Reshaping a minibinder against a putative zinc ribbon domain-containing protein

The target is a putative zinc ribbon domain-containing protein, with this sequence: MKICQSCGMPLDKDPNKGGTNMDNSKSEKFCSFCFTKGKFHDEGINLHEKIEKNIKIAVEKLGISELKAREMAENILPSLERWKA

The minibinder starts from this sequence: MSEAERRRVENILYMALLFELEPEEAEEYLEAMGVEDPRVRRALRRAKERRAREHGKGVTVEELFEDVLEELN

Folding the sequences together gives this model.
């Protein structure tokens, strides 16, 4: 199973089945919500900022408690390739 | 298993439920996230089957998650 290495979403669940590389081919590493034409939509943010954005989205879009959203983001995102030091 | 490892496993499992993964997909998702737990496929299948019989399709992710944790124990 291929998982977005920026946000943790299974690529099979992405309506576009992956983002796009610079040459417009499909990415096998990043989803279309994160990655288009070889660049992240949120290029330049750090892991902490990404965690806070994901919490806000989960609370606002999915109705998840802030505590649970934070636990998920803090336990999952650091292990993804984009955020590894 | 440490408490920190258990919490990580549970949070990865919760993500699998949010993405509405089938039992086999959830097992693959956990493996892709570095978690190998041979009980997950069976536990999720049993929890989903029980909820479908008792409550129909209106089950929340939180309710399903609690049932999966119960089946893991």
């Amino acid at each position: 199973m291929k998982i977005c290495q920026s946000c943790g979403m299974p690529l099979d669940k992405d309506p576009n089945k992956g983002g796009t590389n610079m040459d417009n081919s499909k990415s096998e590493k990043f989803c279309s919500f994160c990655f288009t034409k070889g660049k992240f939509h949120d290029e330049g943010i750090n892991l902490h900022e990404k965690i806070e954005k994901n919490i806000k989205i989960a609370v606002e879009k999915l109705g998840i408690s802030e505590l649970k959203a934070r636990e998920m983001a803090e336990n999952i995102l650091p292990s993804l390739e984009r955020w590894k030091a | 298993m440490s408490e920190a490892e258990r919490r990580r496993v549970e949070n990865i499992l919760y993500m699998a439920l949010l993405f509405e993964l089938e039992p086999e997909e959830a097992e693959e998702y956990l493996e892709a996230m570095g978690v190998e737990d041979p009980r997950v496929r069976r536990a999720l299948r049993r929890a989903k089957e029980r909820r479908a019989r008792e409550h129909g399709k209106g089950v929340t992710v939180e309710e399903l998650f609690e049932d999966v944790l119960e089946e893991l124990n």

Every structure and binding outcome here is a computational prediction, and none was measured experimentally.

We take the starting binder as our working design. Its Leu18, in the first helix, rests against the target's Ile64 and Met72, while Leu21, in the following loop, meets the target's Pro10 and Lys13. Does Leu18Arg/Leu21Ala undermine what the design already does well? Yes, predicted binding is far worse. The candidate has no reliable bound pose, so we cannot read its contacts. Adding a charge at one hydrophobic contact and trimming another could both hurt, and we keep the leucines.

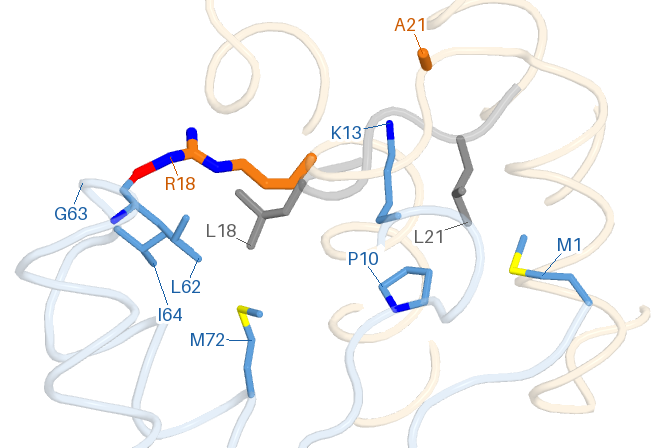
Leu18Arg/Leu21Ala, with old side chains in gray, new ones in orange and target residues, including Pro10, Lys13, Ile64 and Met72, in blue. Here and below, any dashes link polar atoms that lie close in one sampled model; the text follows the consensus of the predictions, so the two can differ.

The binder's loop residue Glu20 only grazes the target's Lys13. Does Glu20Gly retain, exceed or fall short of the working design's binding? It is predicted to exceed it by a wide margin, and we carry it forward. Glycine also just brushes Lys13, but contacts shift elsewhere. Binder Glu10 gains a salt bridge to target Lys68, binder Asn11 trades target Lys68 and Glu71 for Ile76, and binder Arg8 gains a hydrogen bond to target Asn75 while losing one to Ser79. Perhaps glycine's backbone freedom lets the first helix settle differently.

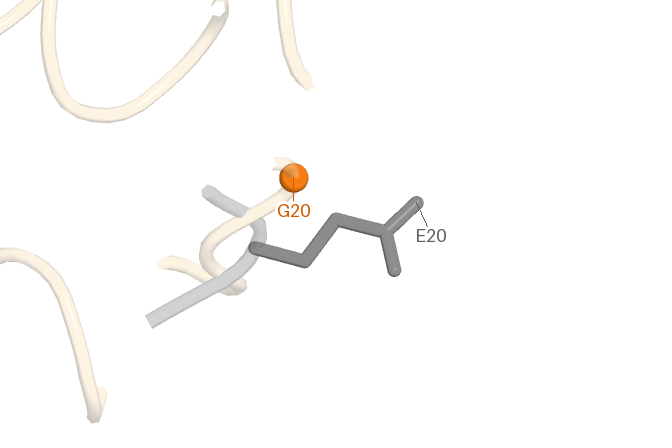
Glu20Gly, with the old binder laid onto the new pose and no target residue near enough to draw.

In the first helix, binder Tyr14 lies against the target's Lys68 and Met72. Is Tyr14Phe a neutral swap? Yes, predicted binding is about the same. Phenylalanine keeps both partners and also reaches the target's Leu62 and Ile64, which suggests that the hydroxyl contributes little. The working design keeps its tyrosine.

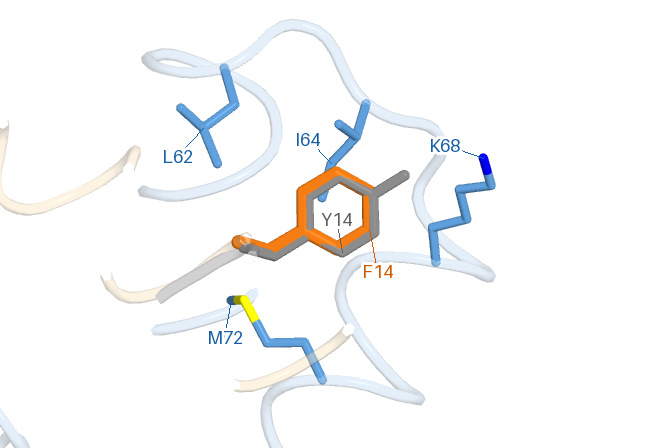
Tyr14Phe beside target Leu62, Ile64, Lys68 and Met72.

Binder Met15, in the first helix, touches the target's Met72 and Ile76, and binder Met33, in the second, touches the target's Ile3 and Ile76. Does Met15Tyr/Met33Gln undermine this arrangement? Yes, severely, according to the prediction, and we set it aside. No dependable pose emerges. One swap adds bulk and the other polarity, and this candidate alone cannot tell us which matters.

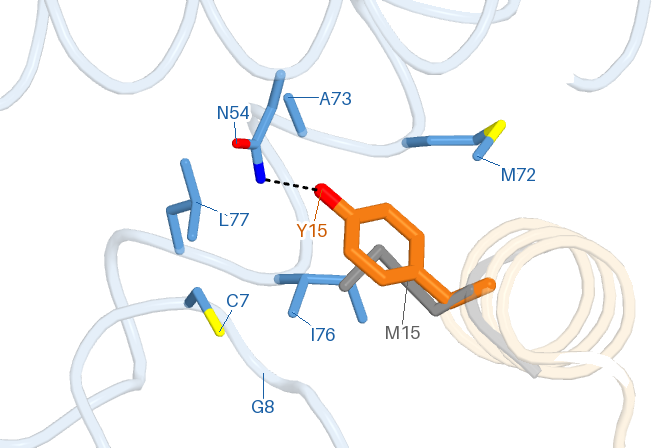
Met15Tyr among target residues including Asn54, Met72, Ala73 and Ile76.

Along the first helix, binder Glu10 pairs with target Lys68, and binder Leu18 now leans on target Lys61 and Leu62. Does Glu10Leu/Leu18Ser match, beat or trail the working design? It trails far behind in predicted binding, so neither swap stays. Leu10 finds no lasting partner, and Ser18 touches only target Leu62, although binder Ile12 gains contact with target Ile76. The cost could come from the lost salt bridge, the smaller nonpolar surface at position 18, or both.

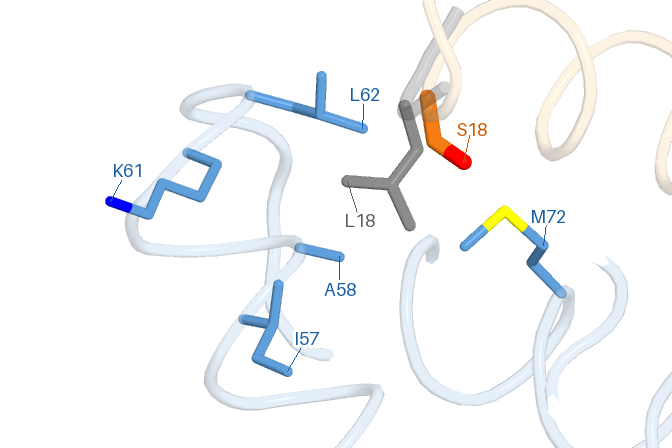
Leu18Ser with target Ile57, Ala58, Lys61, Leu62 and Met72.

Consider binder Met15 again, against target Met72 and Ile76, together with His55, a binder loop residue with no persistent target contact. Is Met15Tyr/His55Lys neutral for binding? No, it is predicted to be beneficial, and both swaps enter the working design. Tyr15 keeps methionine's partners, adds target Ala73 and hydrogen bonds to target Asn54, while binder Ile12 picks up target Ile76. Lys55 makes no steady contact. Tyrosine, offering a ring to nonpolar neighbors and a hydroxyl to a polar one, is a plausible contributor, but the two swaps are not separated here.

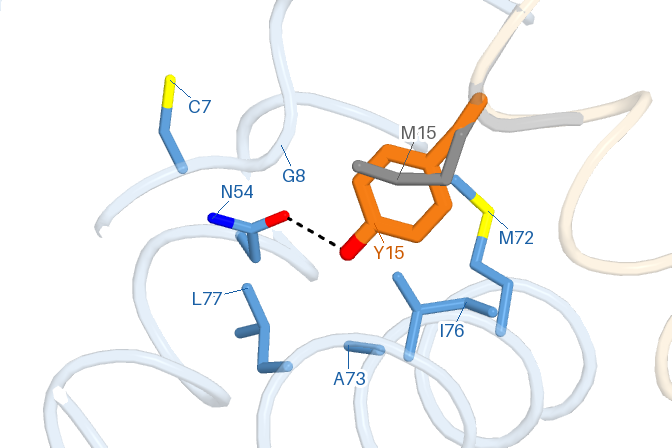
Met15Tyr and its target neighbors, including Asn54, Met72, Ala73 and Ile76.

At the end of the first helix, binder Phe19 covers the target's Gly8, Met9 and Pro10. Does Phe19Tyr undermine that fit? No, it keeps pace in the prediction. The ring holds the same partners and the tyrosine hydrogen bonds to the backbone of target Cys7, while binder Met33 loses target Ile76. A new hydrogen bond may only repay the cost of taking a hydroxyl out of water. We stay with Phe19.

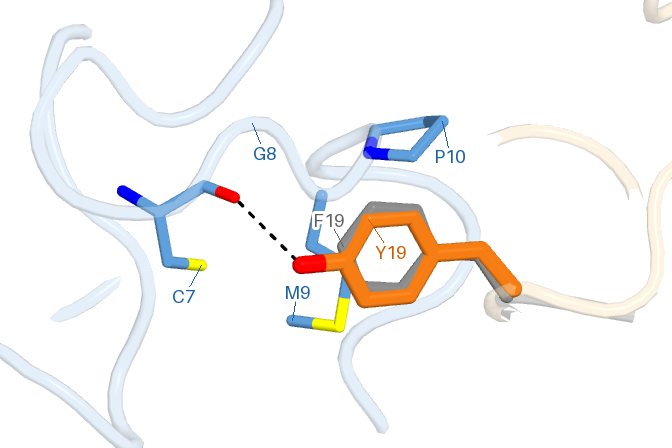
Phe19Tyr beside target Cys7, Gly8, Met9 and Pro10.

From the second helix, binder Met33 reaches target Ile76. Does Met33Gln on its own retain, exceed or fall short of the working design's binding? It is predicted to fall far short, with no trustworthy pose, so methionine stays. Glutamine is similar in length, which suggests that its polar amide is the trouble beside a hydrophobic patch. This swap may also account for the loss with Met15Tyr/Met33Gln.

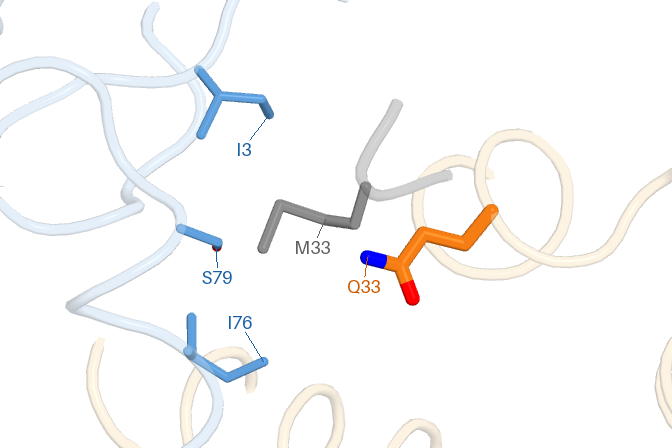
Met33Gln laid onto the earlier design's pose, with target Ile3, Ile76 and Ser79.

Back in the loop, binder Leu21 sits against target Pro10 and Lys13. Is Leu21Trp a neutral change? No, it is predicted to be highly detrimental, and we keep leucine. The candidate cannot be placed on the target with confidence. One possibility is that the broad, rigid indole does not fit where a compact aliphatic side chain does.

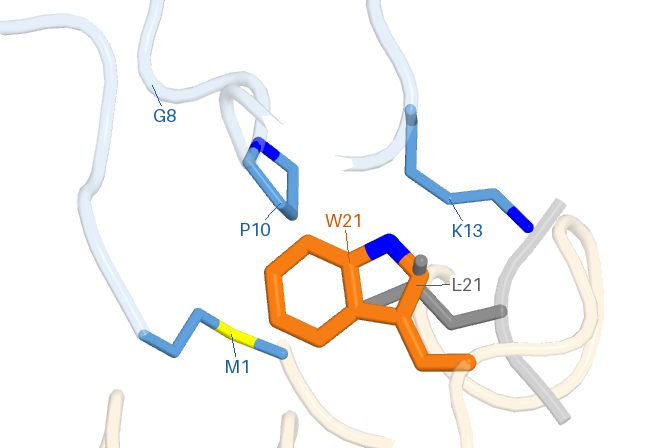
Leu21Trp laid onto the earlier design's pose, with target Met1, Gly8, Pro10 and Lys13.

Binder Tyr14 currently touches the target's Ile64, Lys68 and Met72. Does Tyr14Arg undermine the working design? No, predicted binding keeps pace, though the swap is not adopted. Arginine still lies along target Lys68 and Met72, despite bringing its positive charge near that lysine, and binder Glu10 loses its salt bridge. Position 14 seems tolerant, perhaps because arginine's carbon chain can supply packing much as a ring does.

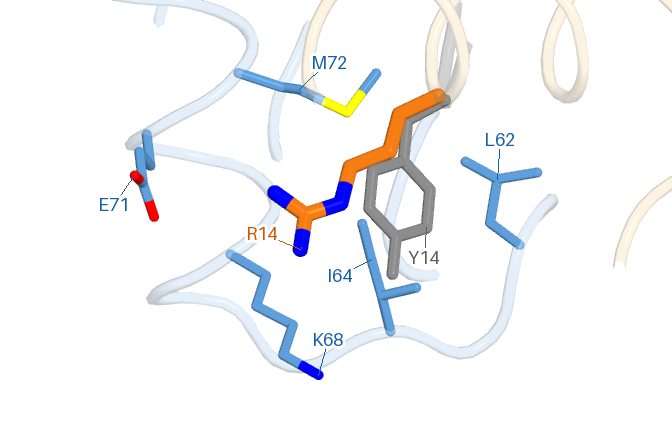
Tyr14Arg with target Leu62, Ile64, Lys68, Glu71 and Met72.

Return to binder Phe19, lying over target Gly8, Met9 and Pro10. Does Phe19His equal, surpass or fall below the working design? It falls far below in predicted binding and is dropped. Histidine touches the same residues, and only the contact of binder Tyr15 with target Ala73 disappears, so the contacts explain little. Its smaller, more polar ring may cover this surface less well than phenylalanine or tyrosine.

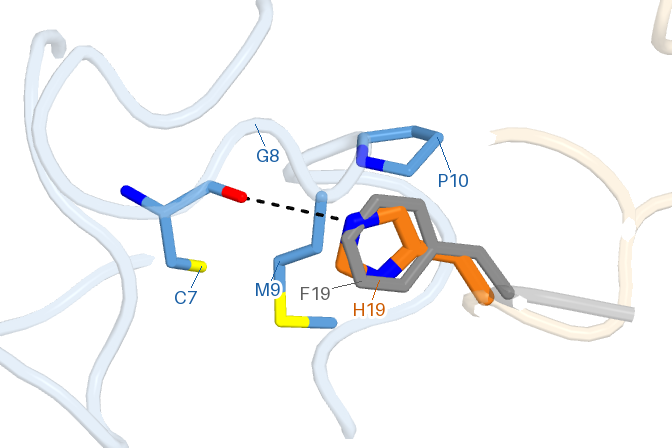
Phe19His next to target Cys7, Gly8, Met9 and Pro10.

Arg51, in the binder's third helix, has no sustained contact with the target. Is Arg51Trp neutral as far as binding goes? No, the prediction finds it beneficial, and it joins the working design. Tryptophan makes no sustained contact either, and none changes elsewhere. An effect on the binder's own fold is conceivable, but the contacts do not explain the gain.

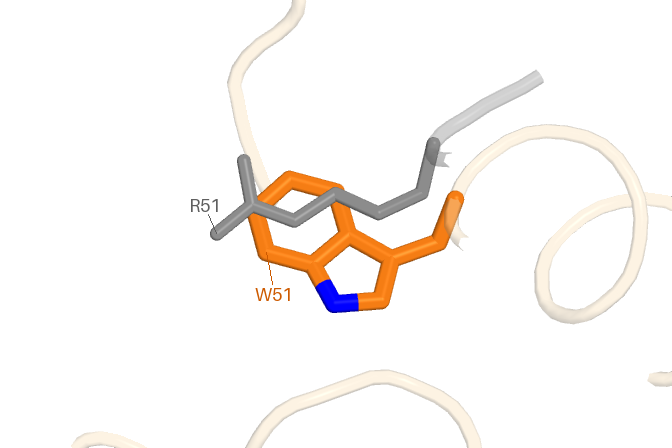
Arg51Trp, with no target residue close enough to be drawn.

Binder Glu10 still forms its salt bridge with target Lys68. Does Glu10Leu alone undermine the working design? No, computed binding holds level, and we leave Glu10 in place. Leucine has no stable partner, and binder Tyr14 also loses touch with target Lys68. The salt bridge thus appears dispensable, which points to Leu18Ser as the likelier cause of the loss with Glu10Leu/Leu18Ser.

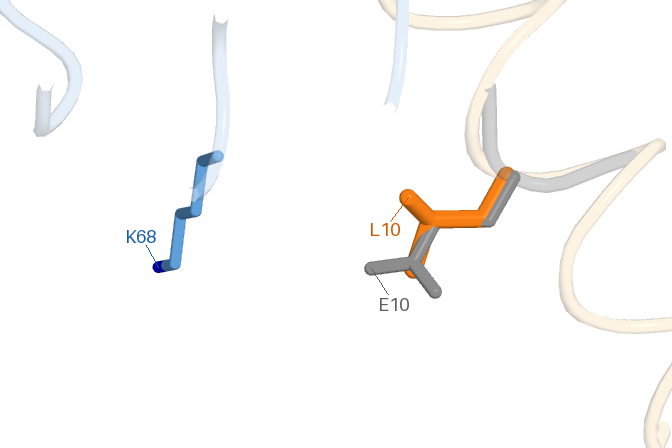
Glu10Leu with target Lys68.

Binder Tyr15 hydrogen bonds to target Asn54 and nestles against Met72, Ala73 and Ile76, while binder Phe19 covers target Gly8 through Pro10. Does Tyr15Asn/Phe19Tyr retain, exceed or fall short of the working design's binding? It falls far short in the prediction, and we keep neither swap. Asn15 holds only target Met72, Tyr19 keeps the old ring's partners, and binder Asn11 exchanges target Ile76 for Glu71. Since Phe19Tyr was neutral earlier, suspicion falls on the loss of the ring at position 15, though the swaps may interact.

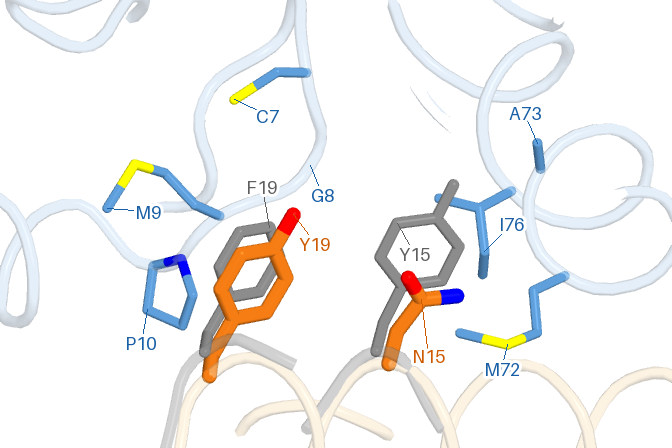
Tyr15Asn/Phe19Tyr with target residues including Gly8, Met9, Pro10, Met72 and Ile76.

Binder Leu21 remains against target Pro10 and Lys13. Is Leu21Tyr neutral? No, it carries a large predicted penalty, so leucine stays. Tyrosine keeps both partners and adds target Met1. In the first helix, binder Arg8 and Tyr15 gain hydrogen bonds, but binder Asn11, Tyr14 and Tyr15 lose packing with target Ile76, Met72 and Ala73, respectively. Taken with the tryptophan result, this suggests that a large ring here disturbs how the binder sits.

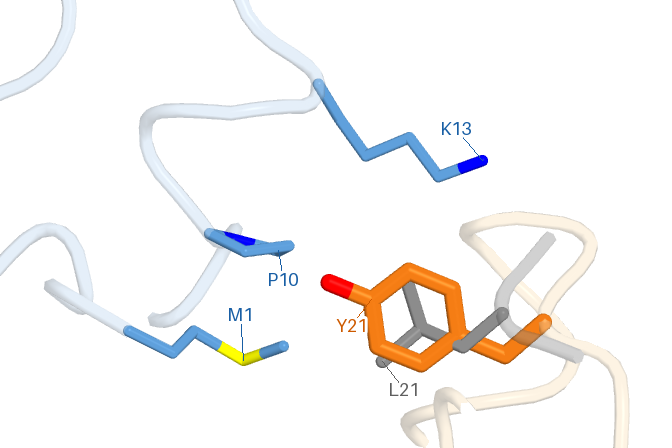
Leu21Tyr beside target Met1, Pro10 and Lys13.

Now take binder Tyr15, with its target partners Asn54, Met72, Ala73 and Ile76, and binder Trp51, which has no steady partner. Does restoring the original residues with Tyr15Met/Trp51Arg undermine the working design? Yes, predicted binding is worse, and both aromatics stay. Methionine touches target Met72 and Ile76 but gives up Ala73 and the bond to Asn54, while binder Arg8 gains a hydrogen bond to target Asn75. That fits a useful role for Tyr15, although position 51 may share in the loss.

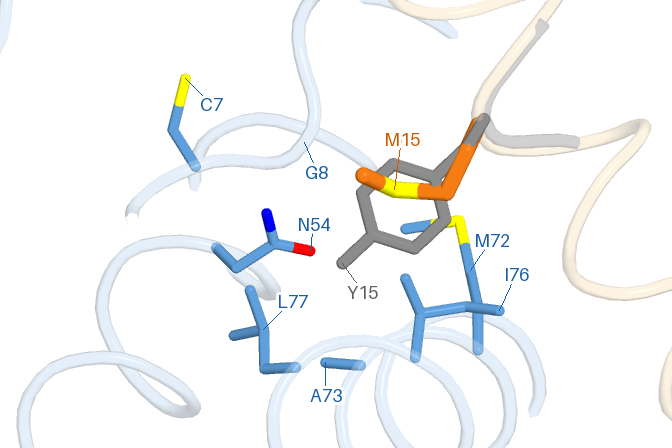
Tyr15Met among target residues including Asn54, Met72, Ala73 and Ile76.

In the second helix, binder Tyr29 contacts the target's Met1, Ile3 and Pro10 and hydrogen bonds to its Gly8 backbone. Binder Leu21 shares target Pro10 and also meets Lys13. Does Leu21Phe/Tyr29Arg match, beat or trail the working design? It is predicted to trail badly, yields no convincing pose and is discarded. Another ring at position 21 may be enough to explain this, so we cannot say what replacing Tyr29 costs by itself.

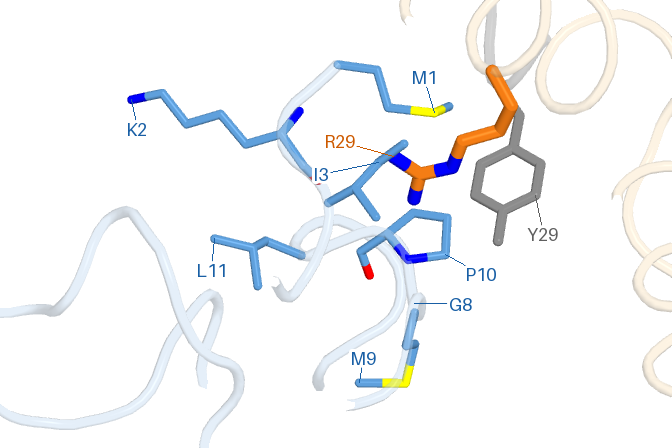
Tyr29Arg laid onto the earlier design's pose, with target residues including Met1, Ile3, Gly8 and Pro10.

Binder Phe19 rests on target Gly8, Met9 and Pro10, and binder Glu25, in the second helix, forms a salt bridge with target Lys13. Is Phe19Ile/Glu25Trp a neutral change? Yes, in the prediction it is, and the working design stands. Ile19 only skims the target, whereas Trp25 spreads over the target's Met1, Pro10, Asp12 and Lys13. Among other shifts, binder Tyr15 moves its hydrogen bond from target Asn54 to the backbone of Cys7. New packing at position 25 may offset what position 19 loses, but neither swap is tested alone.

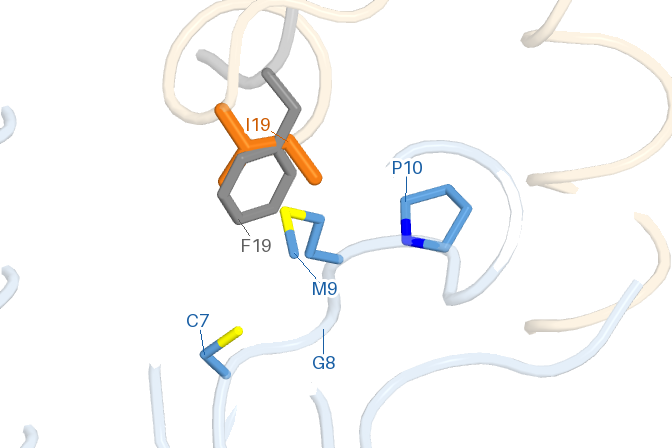
Phe19Ile with target Cys7, Gly8, Met9 and Pro10.

In the working design, binder Tyr15 links target Asn54 to the patch of Met72, Ala73 and Ile76. Does Tyr15Asn by itself undermine binding? Yes, it is predicted to weaken it, and tyrosine stays. Asparagine touches target Met72 and Ile76 and hydrogen bonds to the Met72 backbone, but misses Asn54 and Ala73. Binder Asn11 and Ile12 lose target Ile76, although binder Leu17 and Leu18 gain packing. The short side chain probably fills this site poorly. The loss is smaller than with Tyr15Asn/Phe19Tyr, hinting that Phe19Tyr is not harmless in every setting.

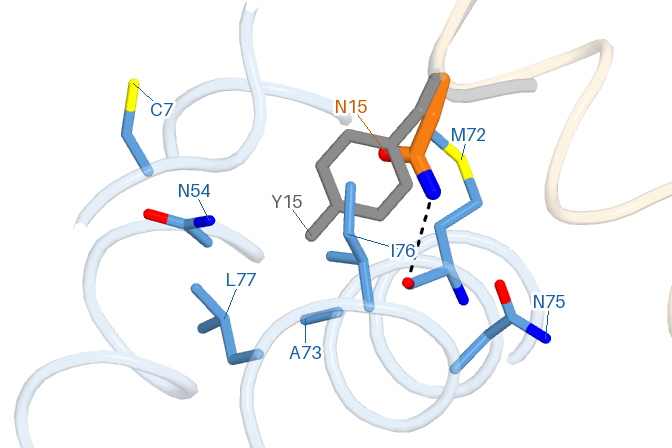
Tyr15Asn among target residues including Asn54, Met72, Ala73 and Ile76.

The best design overall carries Met15Tyr/Glu20Gly/Arg51Trp/His55Lys, has a confidently modelled interface and is predicted to bind far better than the starting binder. Its sequence is: MSEAERRRVENILYYALLFGLEPEEAEEYLEAMGVEDPRVRRALRRAKERWAREKGKGVTVEELFEDVLEELN

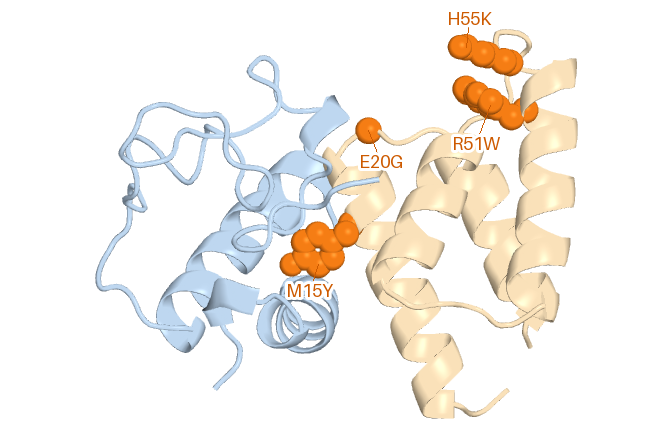
The whole final complex, with the target in pale blue, the binder in pale orange and side chains that differ from the start as orange spheres.

What, then, does this target want from a binder? The predictions favor nonpolar coverage of two regions. On the target's helices, they favor tyrosine at binder position 15, lying against target Met72, Ala73 and Ile76 with a hydrogen bond to Asn54. They also favor methionine at binder position 33 beside target Ile76 and, judging from paired swaps, leucine at 18 against target Lys61 and Leu62.

On the target's loop around Gly8 to Pro10, the predictions favor phenylalanine or tyrosine at binder position 19 and leucine at 21. Isoleucine at 19 keeps pace in its one pairing, with Trp25. Binder Tyr29 also packs here, though its own contribution is not isolated. Glycine at binder position 20 and tryptophan at 51 help in the predictions despite little or no direct contact, while positions 10 and 14 tolerate the single swaps tried.

The changes to avoid, on these predictions, are aromatic rings at binder position 21, histidine at 19, glutamine at 33, asparagine at 15 and probably small polar or charged residues at 18. Preserving well-fitted hydrophobic packing appears to matter more here than adding a hydrogen bond or keeping a salt bridge.